The starting design is a nanobody set against a PqqD family protein from Tyzzerella sp. An114.

Target sequence: MGRYDKGVCGVKIKEGFFLHEMGNDNVVITAGDAAEIFTGMLRLNDTGVFLWKLLENNPTLDYIIDAFVDEYDVDREIAKEDVLKYIDILRSVGGLEE

Starting nanobody: QVQLVESGGGLVQAGGSLRLSCAASGRTSSIESMGWFRQAPGKEREFVAAIVFILDIEYYADSVKGRFTISRDNAKNTVYLQMNSLKPEDTAVYYCAAKVGVLNPLRPEAYDYWGQGTQVTVSS

Co-folded model of the target and the binder:
Amino acid sequence: MGRYDKGVCGVKIKEGFFLHEMGNDNVVITAGDAAEIFTGMLRLNDTGVFLWKLLENNPTLDYIIDAFVDEYDVDREIAKEDVLKYIDILRSVGGLEE
Amino acid sequence: QVQLVESGGGLVQAGGSLRLSCAASGRTSSIESMGWFRQAPGKEREFVAAIVFILDIEYYADSVKGRFTISRDNAKNTVYLQMNSLKPEDTAVYYCAAKVGVLNPLRPEAYDYWGQGTQVTVSS
């Protein structure tokens, strides 16, 4: 009997995408097979780093939004919009497991 | 509805620096990202760098990473491209582009508005 996966789906960073933090420079780079998917570089501010580190734990969307609200004390609808856009950015460079 | 004006291009020796500016005017409040593309003679227009405003996420093509930096000034609706360690291969017309939606900022087809371009020539 297959698992019915509604409501437990997590968002997962694709293997081979790594956050490299170096002083004031927070960059996402690729290695291995992932370097054939994305050859450029993303540079993240502190908020992007916060969201990236949440994503490393394969969270649900609601978990990410709630953590963002708790960390930055912002309206949940604003947080949801920002989180969804961040996820779309990562998806656009092939950085998410689909 | 949105007008983009590039400036700062010119002739520079290899190893030198230039700073490009792109000023946006008109209905700029709906712009969600701005970027730079370039086109050398006989080549396809290629992505250089972009910034997404919501989280200030910066994108860089592999060919310019570590050498070029994109930034913006919200008060002036202006985006800058600081180009350091320039190489003859960077010679091209540089175009500013602006995007209203959240779609992939790496593709030129995703951009709604374009500037006229500014020539950058890097001599050896």

Numbering is sequential along each chain, without an antibody numbering scheme. All structures and binding effects here are predicted by computation, and none has been measured.

The binder's CDR2 makes most of the contact. Its E58 and the adjoining framework residue Y60 form backbone hydrogen bonds with the target's strand at R43 and M41, while its I54, L55, I57 and Y59 lie against helical residues between the target's D82 and V93. In CDR1, E32 forms a salt bridge with target K85. In CDR3, N104 and L106 reach target S92 and F38.

Each candidate adds binder substitutions to the running best, initially this design, and is compared with it.

## Positions 55 and 100

What do L55→F and V100→D do? The predicted effect is strongly positive, and both enter the running best. F55 keeps leucine's contacts with target N45, T47 and Y86 and also reaches L51, F68 and D82. The ring plausibly fills this largely nonpolar pocket more fully. CDR3 position 100 has no steady target contact in either form, but its contribution cannot be separated.

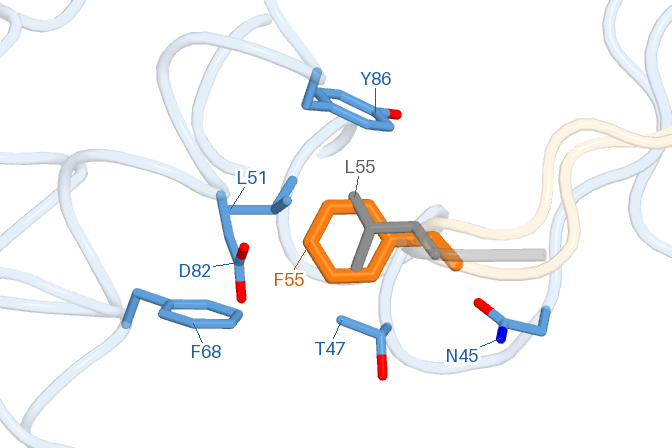
L55→F beside target T47, L51, F68 and Y86, with the old side chain gray, the new one orange and target residues blue. Throughout, dashed lines are the polar contacts of just the one model drawn; the text follows the consensus of the predictions, so the two can differ.

## Positions 103 and 106

How do L103→T and L106→M fare in CDR3? They are predicted to improve binding and are carried forward. T103 stays against target D88 and trades I89 for S92, polar neighbors that may suit its hydroxyl. M106 rests on target F38, as leucine did.

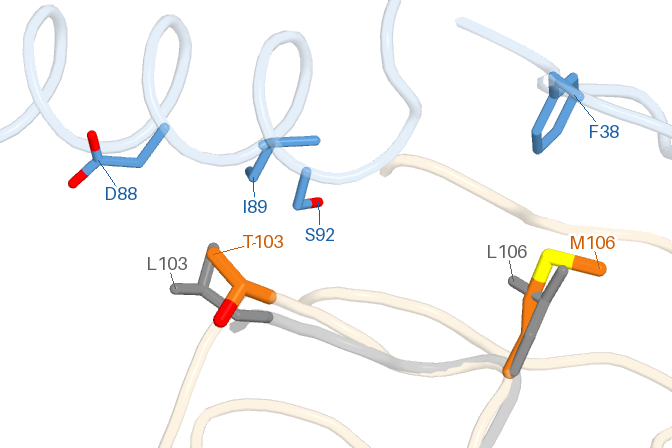
L103→T and L106→M with target F38, D88, I89 and S92.

## Positions 55 and 58

What follows from F55→Q with E58→Q? The candidate is predicted to bind much worse and is dropped. Polar Q55 loses target L51, F68, D82 and Y86. Neutral Q58 keeps the backbone hydrogen bond to target R43 but loses the salt bridge. Either change could matter.

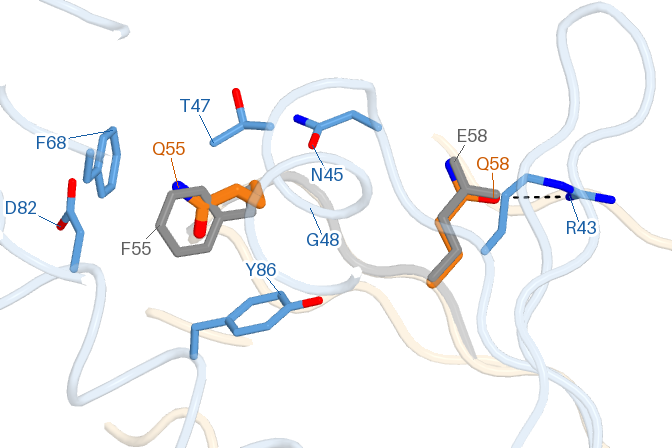
F55→Q and E58→Q with target R43, T47, F68 and Y86.

## Positions 58 and 102

What about E58→L with V102→A? The calculation disfavors the pair, so the running best stands. L58 lies against target R43 but cannot pair with its charge. In CDR3, A102 still touches target K85 and I89, though with less nonpolar surface to bury.

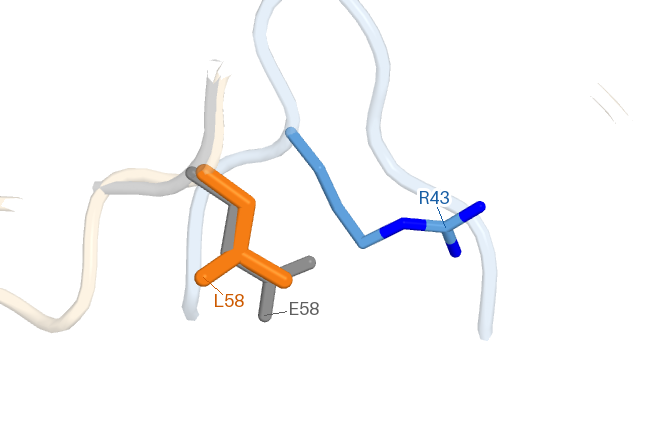
E58→L beside target R43.

## Positions 55, 103 and 105

How do F55→G, T103→F and P105→S act together? They are predicted to be very harmful and are discarded. No reliable pose emerges, so the new contacts are unknown. Glycine removes the ring from the pocket, phenylalanine adds bulk where the binder met target D88 and S92, and losing proline may loosen CDR3.

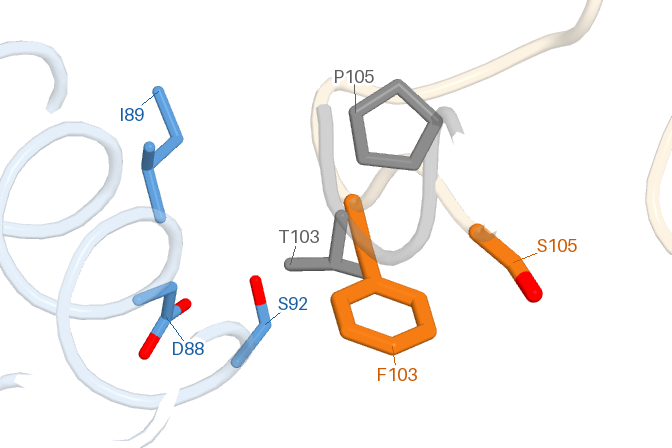
T103→F and P105→S, laid onto the earlier design's pose, with target D88, I89 and S92.

## Positions 55, 101 and 103

Where do F55→L, G101→S and T103→L lead? Predicted binding is much worse, and none is kept. L55 gives up target L51, F68 and D82, and L103 loses target S92. Position 101 has no steady contact either way, although replacing glycine could alter the loop's shape. The cost cannot be assigned to one substitution.

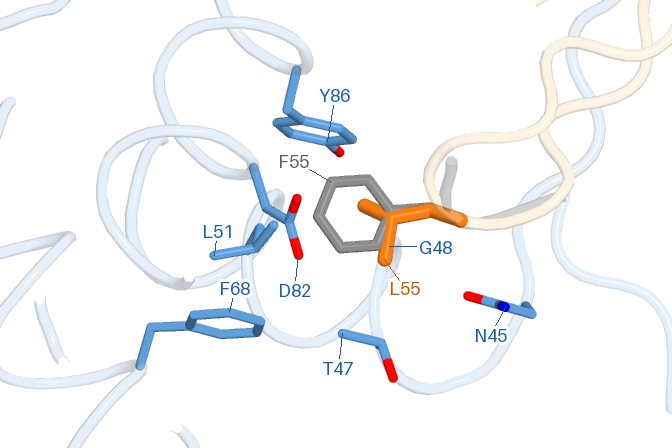
F55→L with target T47, L51, F68 and Y86.

## Positions 33 and 54

What is the effect of S33→A with I54→V? The pair is predicted to be helpful and joins the running best. V54 touches target D82 and K85 just as isoleucine did, and CDR1 position 33 makes no steady contact before or after. The contacts do not explain the gain.

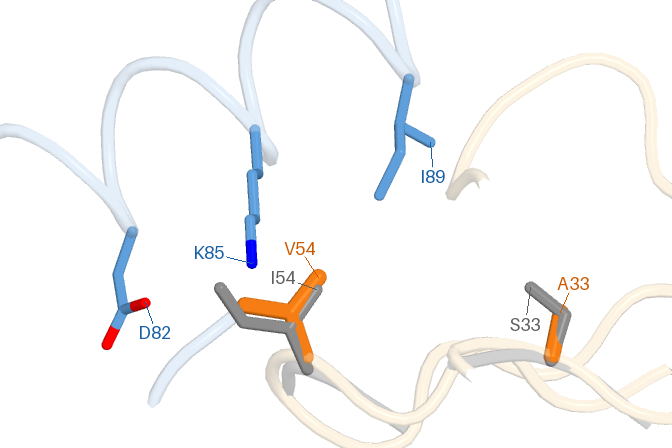
I54→V and S33→A with target D82, K85 and I89.

## Positions 56 and 58

How does the binder respond to D56→T and E58→D? The predicted effect is strongly negative, so both are left behind. T56 settles against target N45, which aspartate only grazed, and D58 keeps the backbone bond and salt bridge to target R43. The contacts offer no clear cause, and preserving that charge pair is evidently not enough.

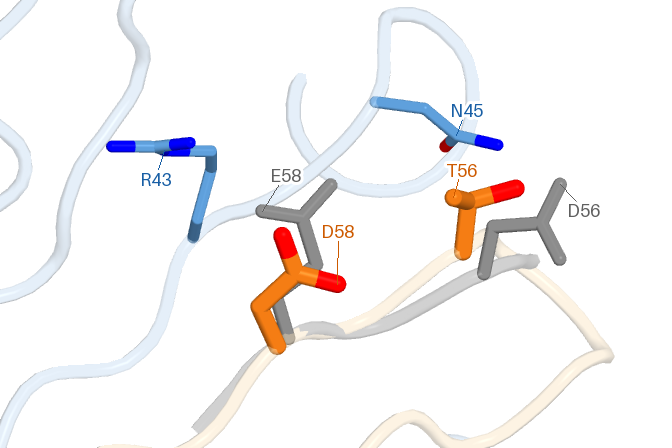
E58→D and D56→T with target R43 and N45.

## Positions 55 and 103

What comes of F55→G with T103→L? The calculation strongly disfavors them, and the running best is unchanged. G55 retains only the backbone hydrogen bond to target N45, leaving the pocket empty, a likely cost. L103 again touches target D88 but not S92.

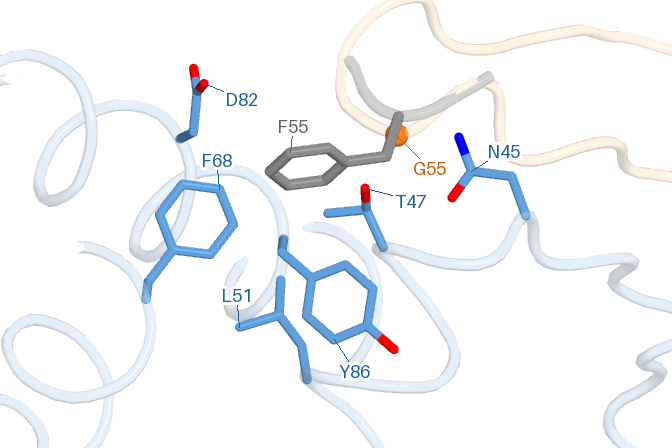
F55→G with target N45, T47, L51, F68 and Y86.

## Positions 54 and 55

What happens with V54→L and F55→D? This candidate is predicted to bind far worse and is set aside. L54 adds contact with target Y86. D55 gains hydrogen bonds to target Y86 and the T47 backbone but loses L51, F68 and D82. Those bonds probably cannot repay placing a charge in a largely nonpolar pocket.

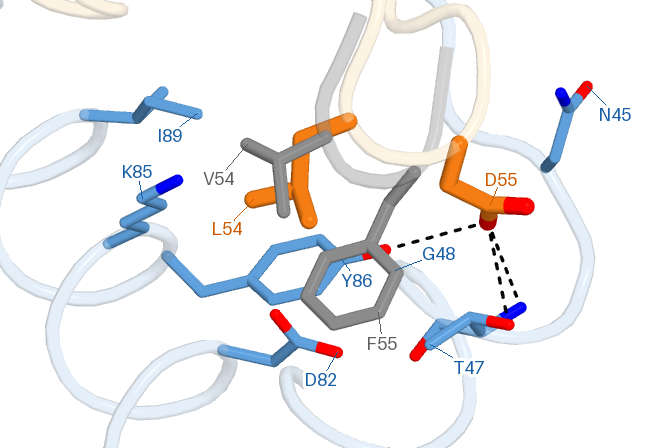
F55→D and V54→L with target T47, D82, K85 and Y86.

## Positions 55, 57 and 103

How do F55→A, I57→L and T103→N compare? They are predicted to impair binding greatly and are not retained. A55 keeps only target N45 and T47, and N103 merely brushes target D88 and I89. L57 preserves isoleucine's contacts with target L44, Y86 and I89, making the other substitutions likelier causes.

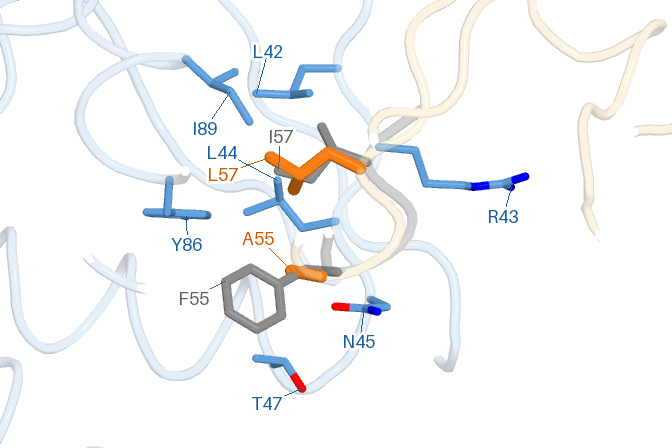
F55→A and I57→L with target L44, T47, Y86 and I89.

## Positions 32, 58 and 59

What do E32→D, E58→L and Y59→L bring? Together they are predicted to be harmless but offer no clear gain, so the running best stays. D32 keeps the salt bridge to target K85, L58 loses the one to R43, and L59 holds target L42 but loses V93. The R43 salt bridge thus seems dispensable here, perhaps offset by other changes.

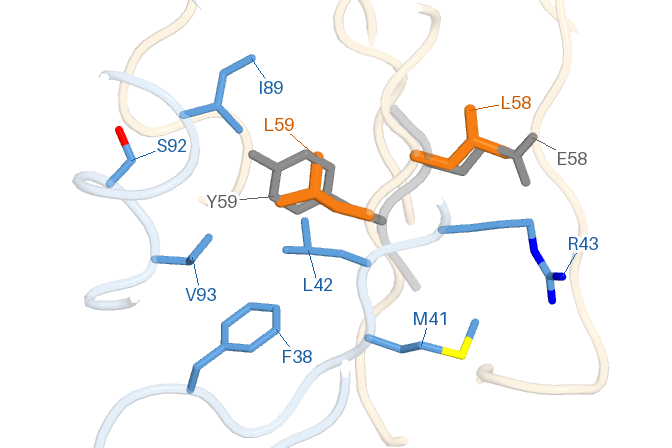
Y59→L and E58→L with target L42, R43 and V93.

## Positions 55 and 101

What results from F55→G with G101→S? The predicted effect is large and negative, and neither is kept. G55 again keeps only its backbone bond to target N45, while S101 makes no steady contact. The vacated pocket is the most visible explanation, though a cost from S101 remains possible.

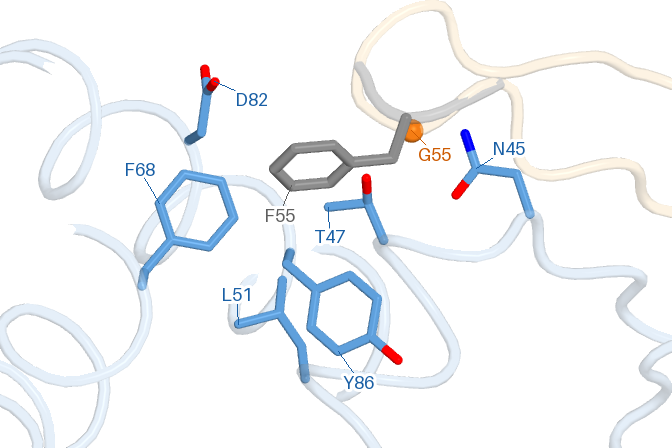
F55→G with target N45, T47, L51, F68 and Y86.

## Positions 52, 55 and 59

How do V52→I, F55→L and Y59→F combine? The calculation favors them, and all enter the running best. I52 rests against target I89, which valine only skimmed. F59, lacking tyrosine's hydroxyl, adds target F38 and I89 to L42 and V93, and the binder's P105 now meets V93 too. L55 again loses target L51, F68 and D82. Closer packing on the nonpolar patch may outweigh that loss, so the ring at 55 is not indispensable.

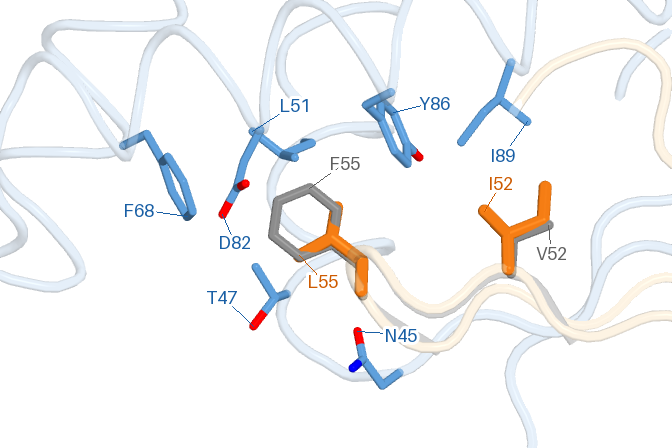
F55→L and V52→I with target L51, F68, Y86 and I89.

## Positions 59 and 102

What is the outcome of F59→Y with V102→D? The pair is predicted to be very harmful and is dropped. Y59 loses target F38. D102 gives up target K85 and I89 and sits near the like charge of D88, while the binder's T103 and N104 lose their holds on D88 and S92. Repulsion may be displacing CDR3.

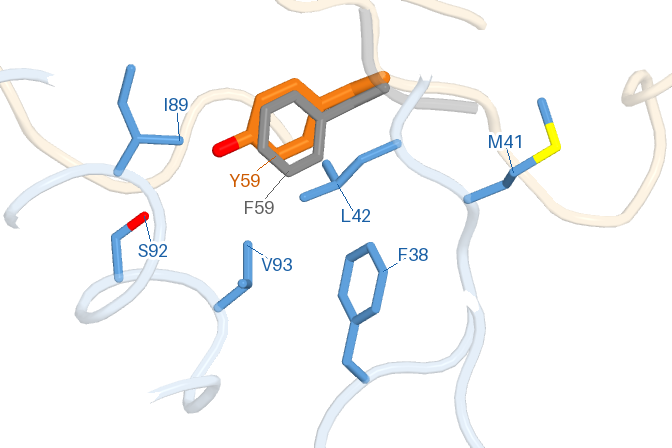
F59→Y with target F38, L42, I89 and V93.

## Positions 56 and 57

What do D56→Q and I57→D do in CDR2? They are predicted to impair binding severely and are not adopted. The calculation finds no dependable pose. D56 only grazed target R43 and N45, whereas I57 lay against target L44 and Y86, so a charge at that nonpolar spot is the likelier cause.

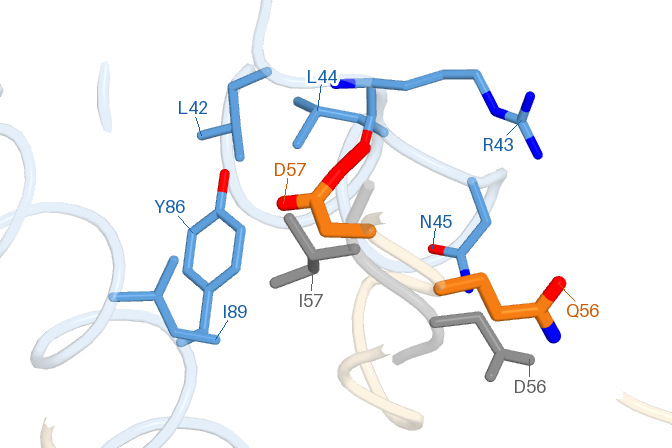
I57→D and D56→Q with target R43, L44, N45 and Y86.

## The resulting design

The overall best carries S33→A, V52→I, I54→V, Y59→F, V100→D, L103→T and L106→M, with position 55 back at leucine. It is predicted to bind far better than the start, and its interface is modelled with confidence.

Final nanobody: QVQLVESGGGLVQAGGSLRLSCAASGRTSSIEAMGWFRQAPGKEREFVAAIIFVLDIEFYADSVKGRFTISRDNAKNTVYLQMNSLKPEDTAVYYCAAKDGVTNPMRPEAYDYWGQGTQVTVSS

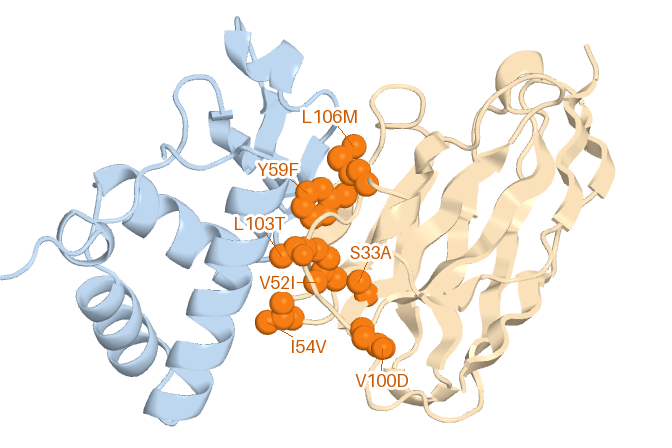
The whole final complex, with the target pale blue, the binder pale orange and side chains that differ from the start as orange spheres.

## What this target wants

Substitutions always came in groups, so preferences at single positions are inferences. The predictions favor a nonpolar CDR2 face: phenylalanine or leucine at binder position 55 against target T47 and Y86, isoleucine at 57 against L44 and Y86, and isoleucine at 52 with phenylalanine at 59 over the patch formed by target F38, L42, I89 and V93. Valine suits position 54.

Favored designs keep the backbone bonds from binder positions 55, 58 and 60 to target N45, R43 and M41. They also keep an acid at 32 facing target K85 and glutamate at 58, though its salt bridge appears negotiable. In CDR3 they have valine at 102 on target K85 and I89, small polar threonine at 103 beside D88 and S92, and a nonpolar side chain such as methionine at 106 on F38.

The predictions disfavor candidates with a tiny, polar or charged residue at binder position 55, aspartate at 57 or 102, or D56→T paired with E58→D.